Side-chain replacements in an antibody Fv against the ZAP-70 SH2 domain

The starting design is an antibody Fv with no clear seat on its target, an SH2 domain of the human tyrosine kinase ZAP-70: the modelling cannot place it with confidence. All structures and binding effects described here are computed rather than measured.

The target sequence is: WYHSSLTREEAERKLYSGAQTDGKFLLRPRKEQGTYALSLIYGKTVYHYLISQDKAGKYCIPEGTKFDTLWQLVEYLKLKADGLIYCLKEAC

The starting Fv is: VH: QVQLVQSGAEVKKPGASVKVSCKASGYDFTVYQMNWVRQATGQGLEWMGWMEPHRGETGYAQKFQGRVTMTRNTSISTAYMELSSLRSEDTAVYYCARRNLYEDDPGDQRGGVWGQGTTVTVSS VL: QSVLTQPPSVSAAPGQKVTISCSGSSSNIGRKEVYWYQQLPGTAPKLLIYSNDKRPSGIPDRFSGSKSGTSATLGITGLQTGDEADYYCGTYDSSLSGALVFGGGTKLTVL

HC and LC mark the binder's heavy and light chains, and residues are numbered sequentially along each chain, not by an antibody scheme. Each candidate is built from, and compared with, the best design so far, called the template.

Would LC D53W strengthen the binder's grip on the target? No, it is predicted to weaken it. A small acid in CDR-L2 becomes a bulky aromatic, but neither version has a reliable pose, so no contact explains the decline.

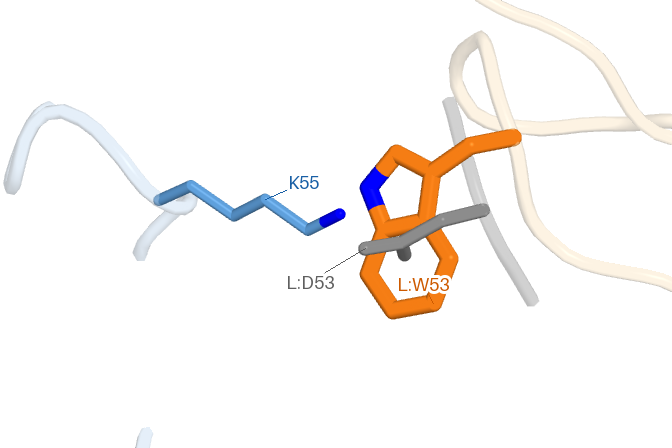
LC D53W is shown near target K55, with the old side chain in gray, the new one in orange and the target in blue. Each close-up shows one of several predicted models, with close polar atoms joined by dashes; the text goes by what most predictions agree on, which may be fewer bonds.

A quick check on HC Y102L: gain, loss or wash? A predicted wash. Trading this CDR-H3 ring for an aliphatic side chain leaves the Fv's placement uncertain, and the tyrosine stays.

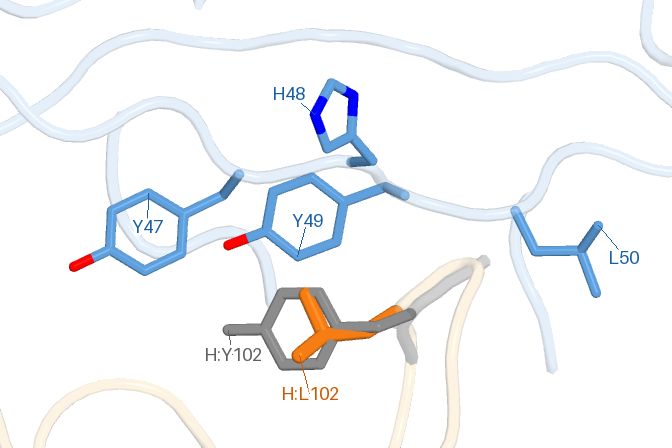
HC Y102L is shown with target Y47, H48, Y49 and L50.

True or false: with HC L101G, the Fv binds less well than the template? True, according to the prediction. Glycine removes a hydrophobic side chain and can make CDR-H3 floppier, though without a trustworthy pose that is only a possible cause.

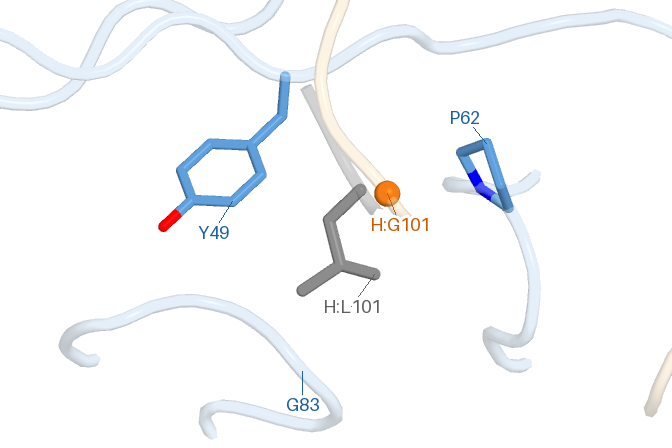
HC L101G is shown with target Y49, P62 and G83.

If we introduce HC L101N, HC R110V and LC R31Q, should we expect improvement? No, expect a decline. CDR-H3 and CDR-L1 each lose a positive charge, and HC position 101 turns polar. The pose stays unresolved, and no single replacement can be blamed.

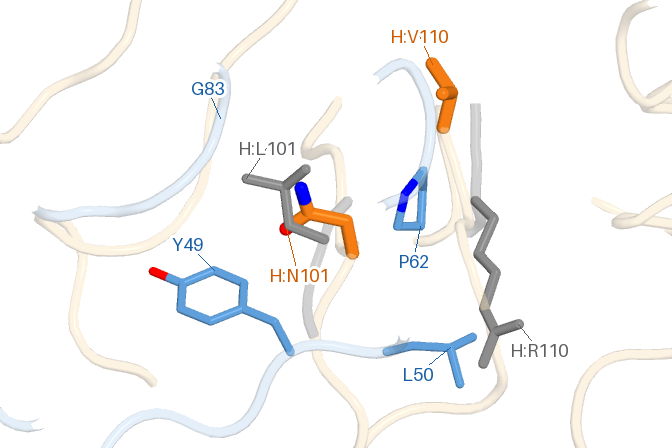
HC L101N and HC R110V are shown with target Y49, L50, P62 and G83.

Would HC R99N, HC E103Q and LC R31S tighten the hold? No, the modelled hold loosens. Charged side chains in CDR-H3 and CDR-L1 all become neutral and polar, but there are no dependable contacts to show which matters.

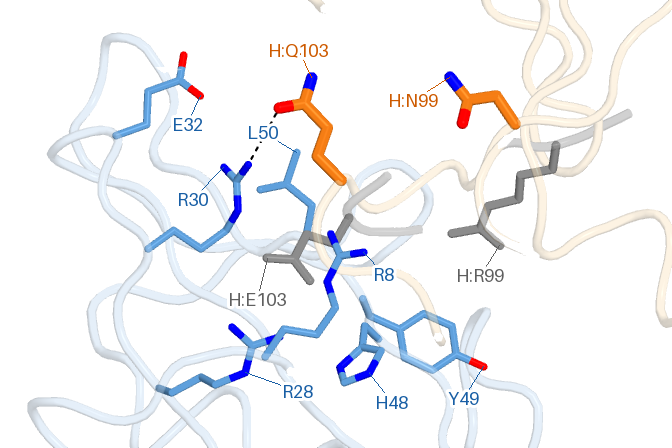
HC E103Q and HC R99N are shown with target R8, R28, R30, E32, H48, Y49 and L50.

Is HC R99Y a gain, a loss or a wash? A computed loss. An aromatic ring replaces the flexible, positive arginine at the base of CDR-H3, and the Fv still finds no definite seat.

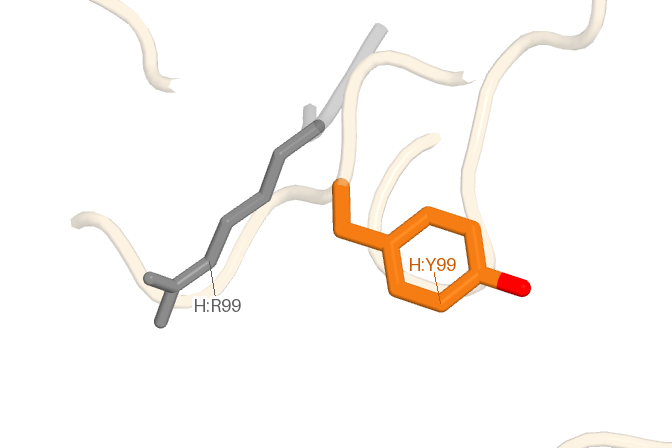
HC R99Y is shown with the old binder laid onto the new pose and no target residue near enough to draw.

True or false: LC E33Y leaves the Fv binding less well than the template? False, it is predicted to bind about as well. Exchanging this CDR-L1 acid for tyrosine does not settle the pose, and the starting design remains the template.

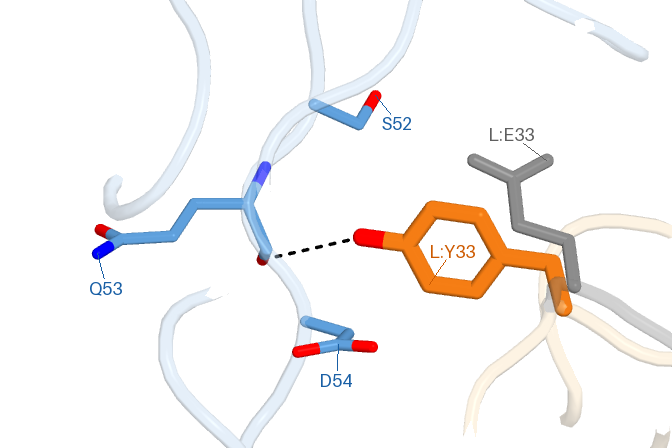
LC E33Y is shown with target S52, Q53 and D54, the old binder laid onto the new pose.

Should we expect a better binder from HC R55N, LC N52D and LC Y92W together? Yes, a large improvement is expected, and this candidate becomes the template. The Fv now takes a well-defined position. LC D52, in CDR-L2, forms a salt bridge with target K66, although it also lies near the like charge of target D54. LC W92, in CDR-L3, rests against target E63 and hydrogen-bonds to it, a double role suited to a broad ring carrying an NH. HC N55, in CDR-H2, makes no consistent contact. The credit belongs to the set, since the replacements arrive together.

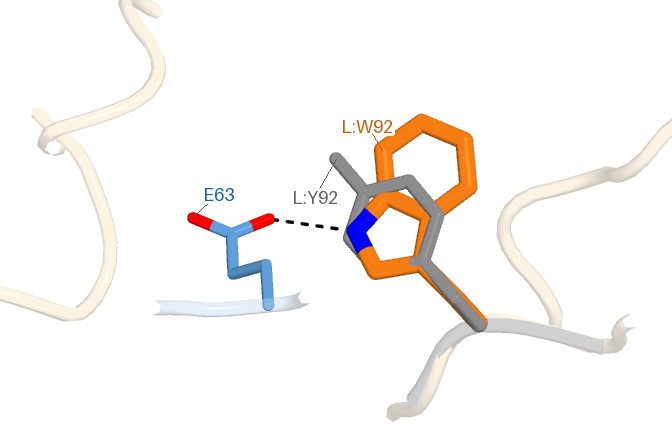
LC Y92W is shown with target E63.

Would HC H54Q strengthen the grip? Yes, predicted binding is stronger, and the replacement is kept. In CDR-H2, the histidine lies against target I85 and hydrogen-bonds to its backbone, whereas glutamine leans on target Y42. Nearby, HC E52 takes over the contact with target I85, and HC N55 hydrogen-bonds to target Y42. HC R99 trades hydrogen bonds to the backbone of target P62 and D82 for a salt bridge with target E63, while HC V31 leaves target I85. The benefit may come from this wider rearrangement.

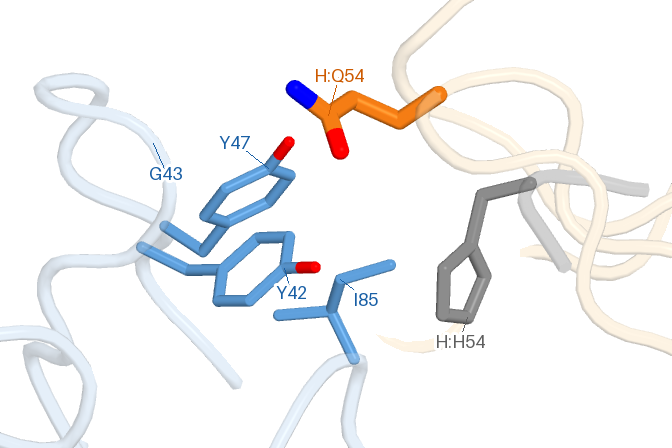
HC H54Q is shown with target Y42, G43, Y47 and I85.

Gain, loss or wash for LC D52W? A large predicted loss. The aspartate's salt bridge to target K66 goes, and the whole pose becomes uncertain. Any relief from repulsion by target D54 seems to be outweighed by the lost charge pair, the added bulk or both.

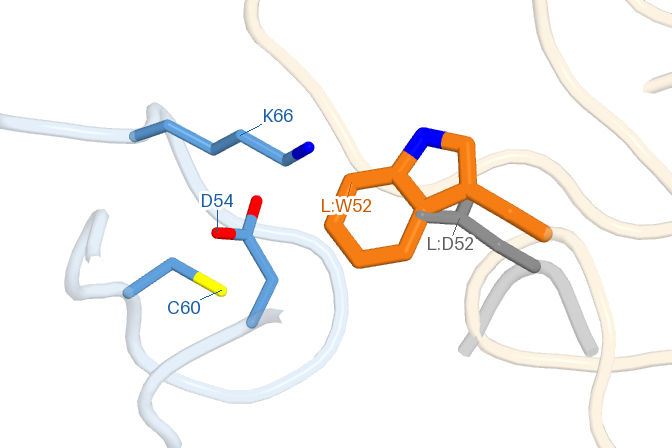
LC D52W is shown with target D54, C60 and K66.

True or false: with HC Y102L, HC D108T and LC W92Y, the Fv falls short of the template? True, and by a wide predicted margin. In the template, HC Y102 sits against target Y47 and Y49, LC W92 holds target E63, and HC D108 in CDR-H3 has no lasting partner. The candidate cannot be placed reliably. Changing the aromatic contacts is the likelier cause, though no replacement is isolated here.

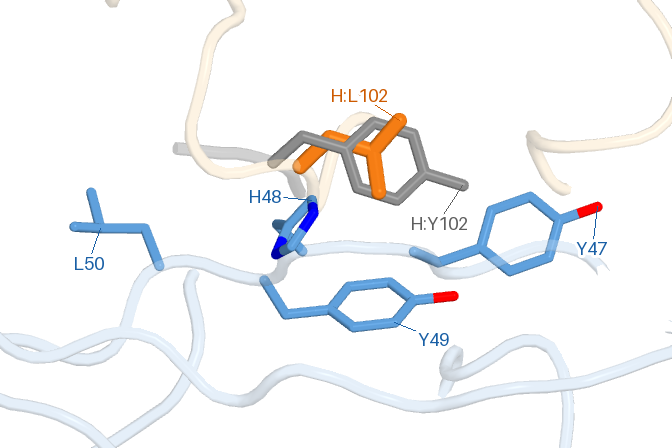
HC Y102L is shown with target Y47, H48, Y49 and L50.

If we make HC Q54T, HC R99K and HC D104Q, should the binder improve? No, expect a probable decline. The threonine contacts target I85 instead of Y42, and the lysine preserves arginine's packing and salt bridge with target E63. HC position 104, in CDR-H3, goes from grazing target R30 to grazing target H48. LC D53 gains contact with target K55, but HC E52, N55 and L101 lose theirs with target I85, Y42 and E63, respectively. Those losses may tip the balance, and the template stands.

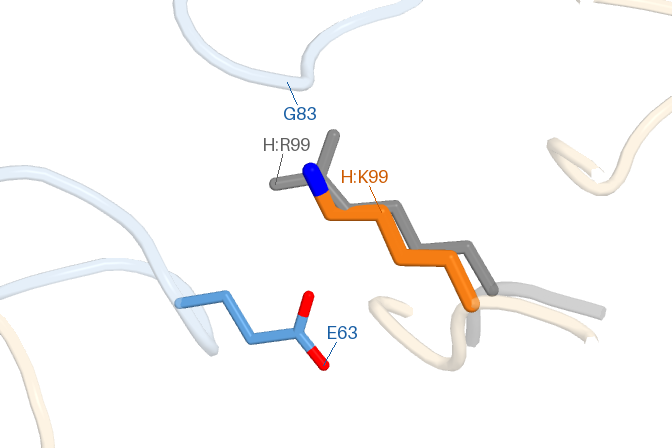
HC R99K is shown with target E63 and G83.

Would HC Y102G give a firmer grip? No, the computed grip is far weaker. Tyrosine nestles against target Y47 and Y49, while glycine only brushes target H48, Y49 and L50. HC D28, V31 and Y32 in CDR-H1 pick up contacts, but HC E52, N55 and L101 give some up. The ring appears to be an important support. The earlier neutral result for leucine comes from a design with no settled pose, which perhaps has little packing to lose.

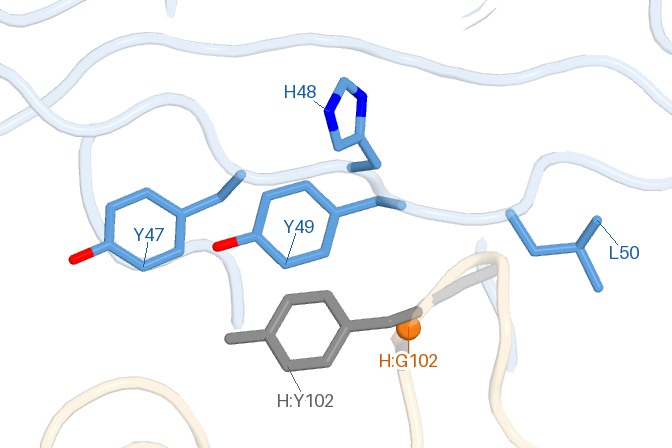
HC Y102G is shown with target Y47, H48, Y49 and L50.

A quick check on HC N100I, LC E33F and LC D52E: gain, loss or wash? A heavy loss, as modelled. In the template, HC N100 in CDR-H3 only skims target P62. LC E33 lies against target C60 and P62 and hydrogen-bonds to the backbone of target E63, while LC D52 pairs with target K66. The candidate has no dependable pose. Phenylalanine's side chain cannot hydrogen-bond, and glutamate keeps aspartate's charge but changes its reach, yet any of the replacements could be responsible.

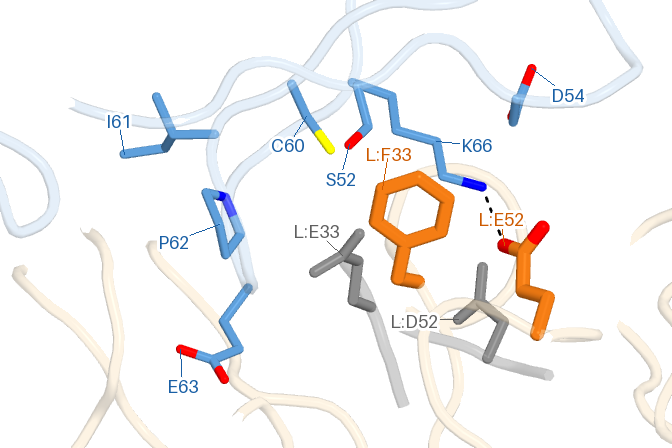
LC E33F and LC D52E are shown with target S52, D54, C60, I61, P62, E63 and K66.

True or false: HC L101V binds less well than the template? False, it is predicted to bind better, and it is carried forward. Valine keeps leucine's contacts with target Y49 and P62 and the main-chain hydrogen bond with target L50, but no longer reaches target E63 or G83. HC R99 regains its bonds to the backbone of target P62 and D82, and HC V31 returns to target I85. Meanwhile, HC E52, N55 and E103 lose contacts with target I85, Y42 and L50, respectively. Since glycine fares worse in the starting design, a compact hydrophobic side chain may suit this spot, perhaps helped by valine's preference for an extended backbone.

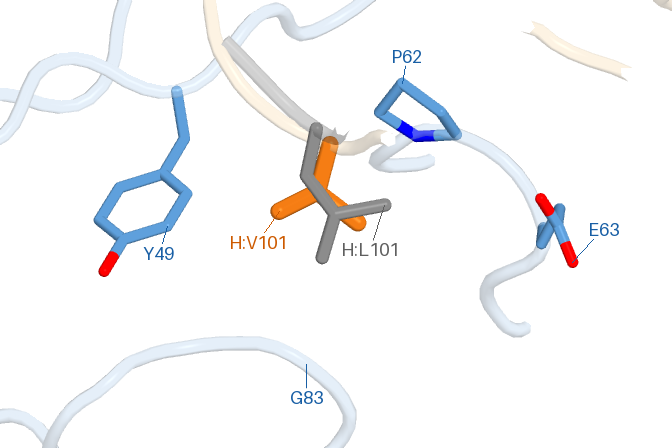
HC L101V is shown with target Y49, P62, E63 and G83.

If we introduce HC V31F, should we expect improvement? Yes, a slight one is expected, enough to make this the template. The larger CDR-H1 side chain keeps target Y47 as a neighbour and exchanges target I85 for T45. HC E52 and N55 recover their contacts with target I85 and Y42, and LC K32 gains a salt bridge to target D82, while HC R99 again loses its bonds to the target backbone. These offsetting changes may explain the small benefit.

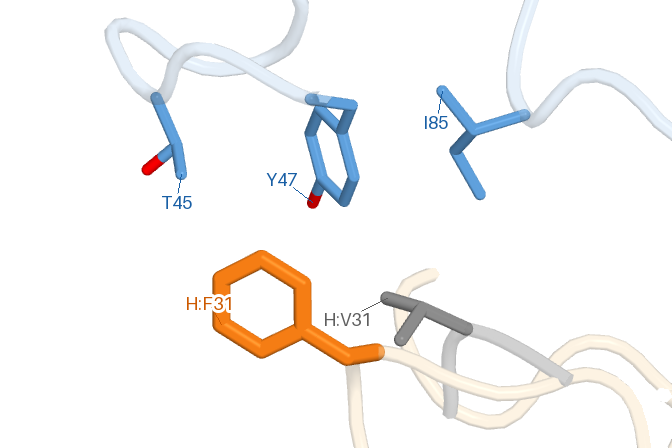
HC V31F is shown with target T45, Y47 and I85.

That candidate is the best of the series, with a confidently modelled interface and far better predicted binding than the start. It carries HC V31F, H54Q, R55N and L101V, plus LC N52D and Y92W.

Its sequence is: VH: QVQLVQSGAEVKKPGASVKVSCKASGYDFTFYQMNWVRQATGQGLEWMGWMEPQNGETGYAQKFQGRVTMTRNTSISTAYMELSSLRSEDTAVYYCARRNVYEDDPGDQRGGVWGQGTTVTVSS VL: QSVLTQPPSVSAAPGQKVTISCSGSSSNIGRKEVYWYQQLPGTAPKLLIYSDDKRPSGIPDRFSGSKSGTSATLGITGLQTGDEADYYCGTWDSSLSGALVFGGGTKLTVL

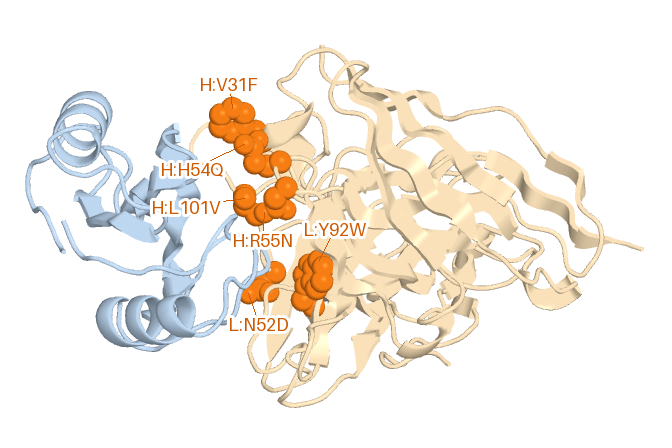
The whole final complex is shown with the target in pale blue, the binder in pale orange and the side chains that differ from the start as orange spheres.

The predictions favor a CDR-H3 that pairs its backbone with the target strand at H48 and L50. Along that loop, they favor a compact hydrophobic residue at HC 101 and an aromatic ring at HC 102 against target Y47 and Y49. Complementary charges flank these: HC R99 pairs with target E63, HC E103 with target R8, R28 and R30, and HC D104 with target R8, although neither acid is tested alone. Beside the loop, HC Q54 and N55 offer neutral polar groups to target Y42, and an aromatic at HC 31 adds a little.

On the light chain, the favored arrangement has a short acid at LC 52 facing target K66, tryptophan at LC 92 against target E63, and LC E33 and Y35 hydrogen-bonding to that residue's backbone. LC K32 and D53 add charge pairs with target D82 and K55. The clearest things to avoid are a bulky aromatic at LC 52 and glycine at HC 101 or 102. Even conservative replacements deserve caution, since LC D52E and W92Y each belong to a combination with far weaker predicted binding.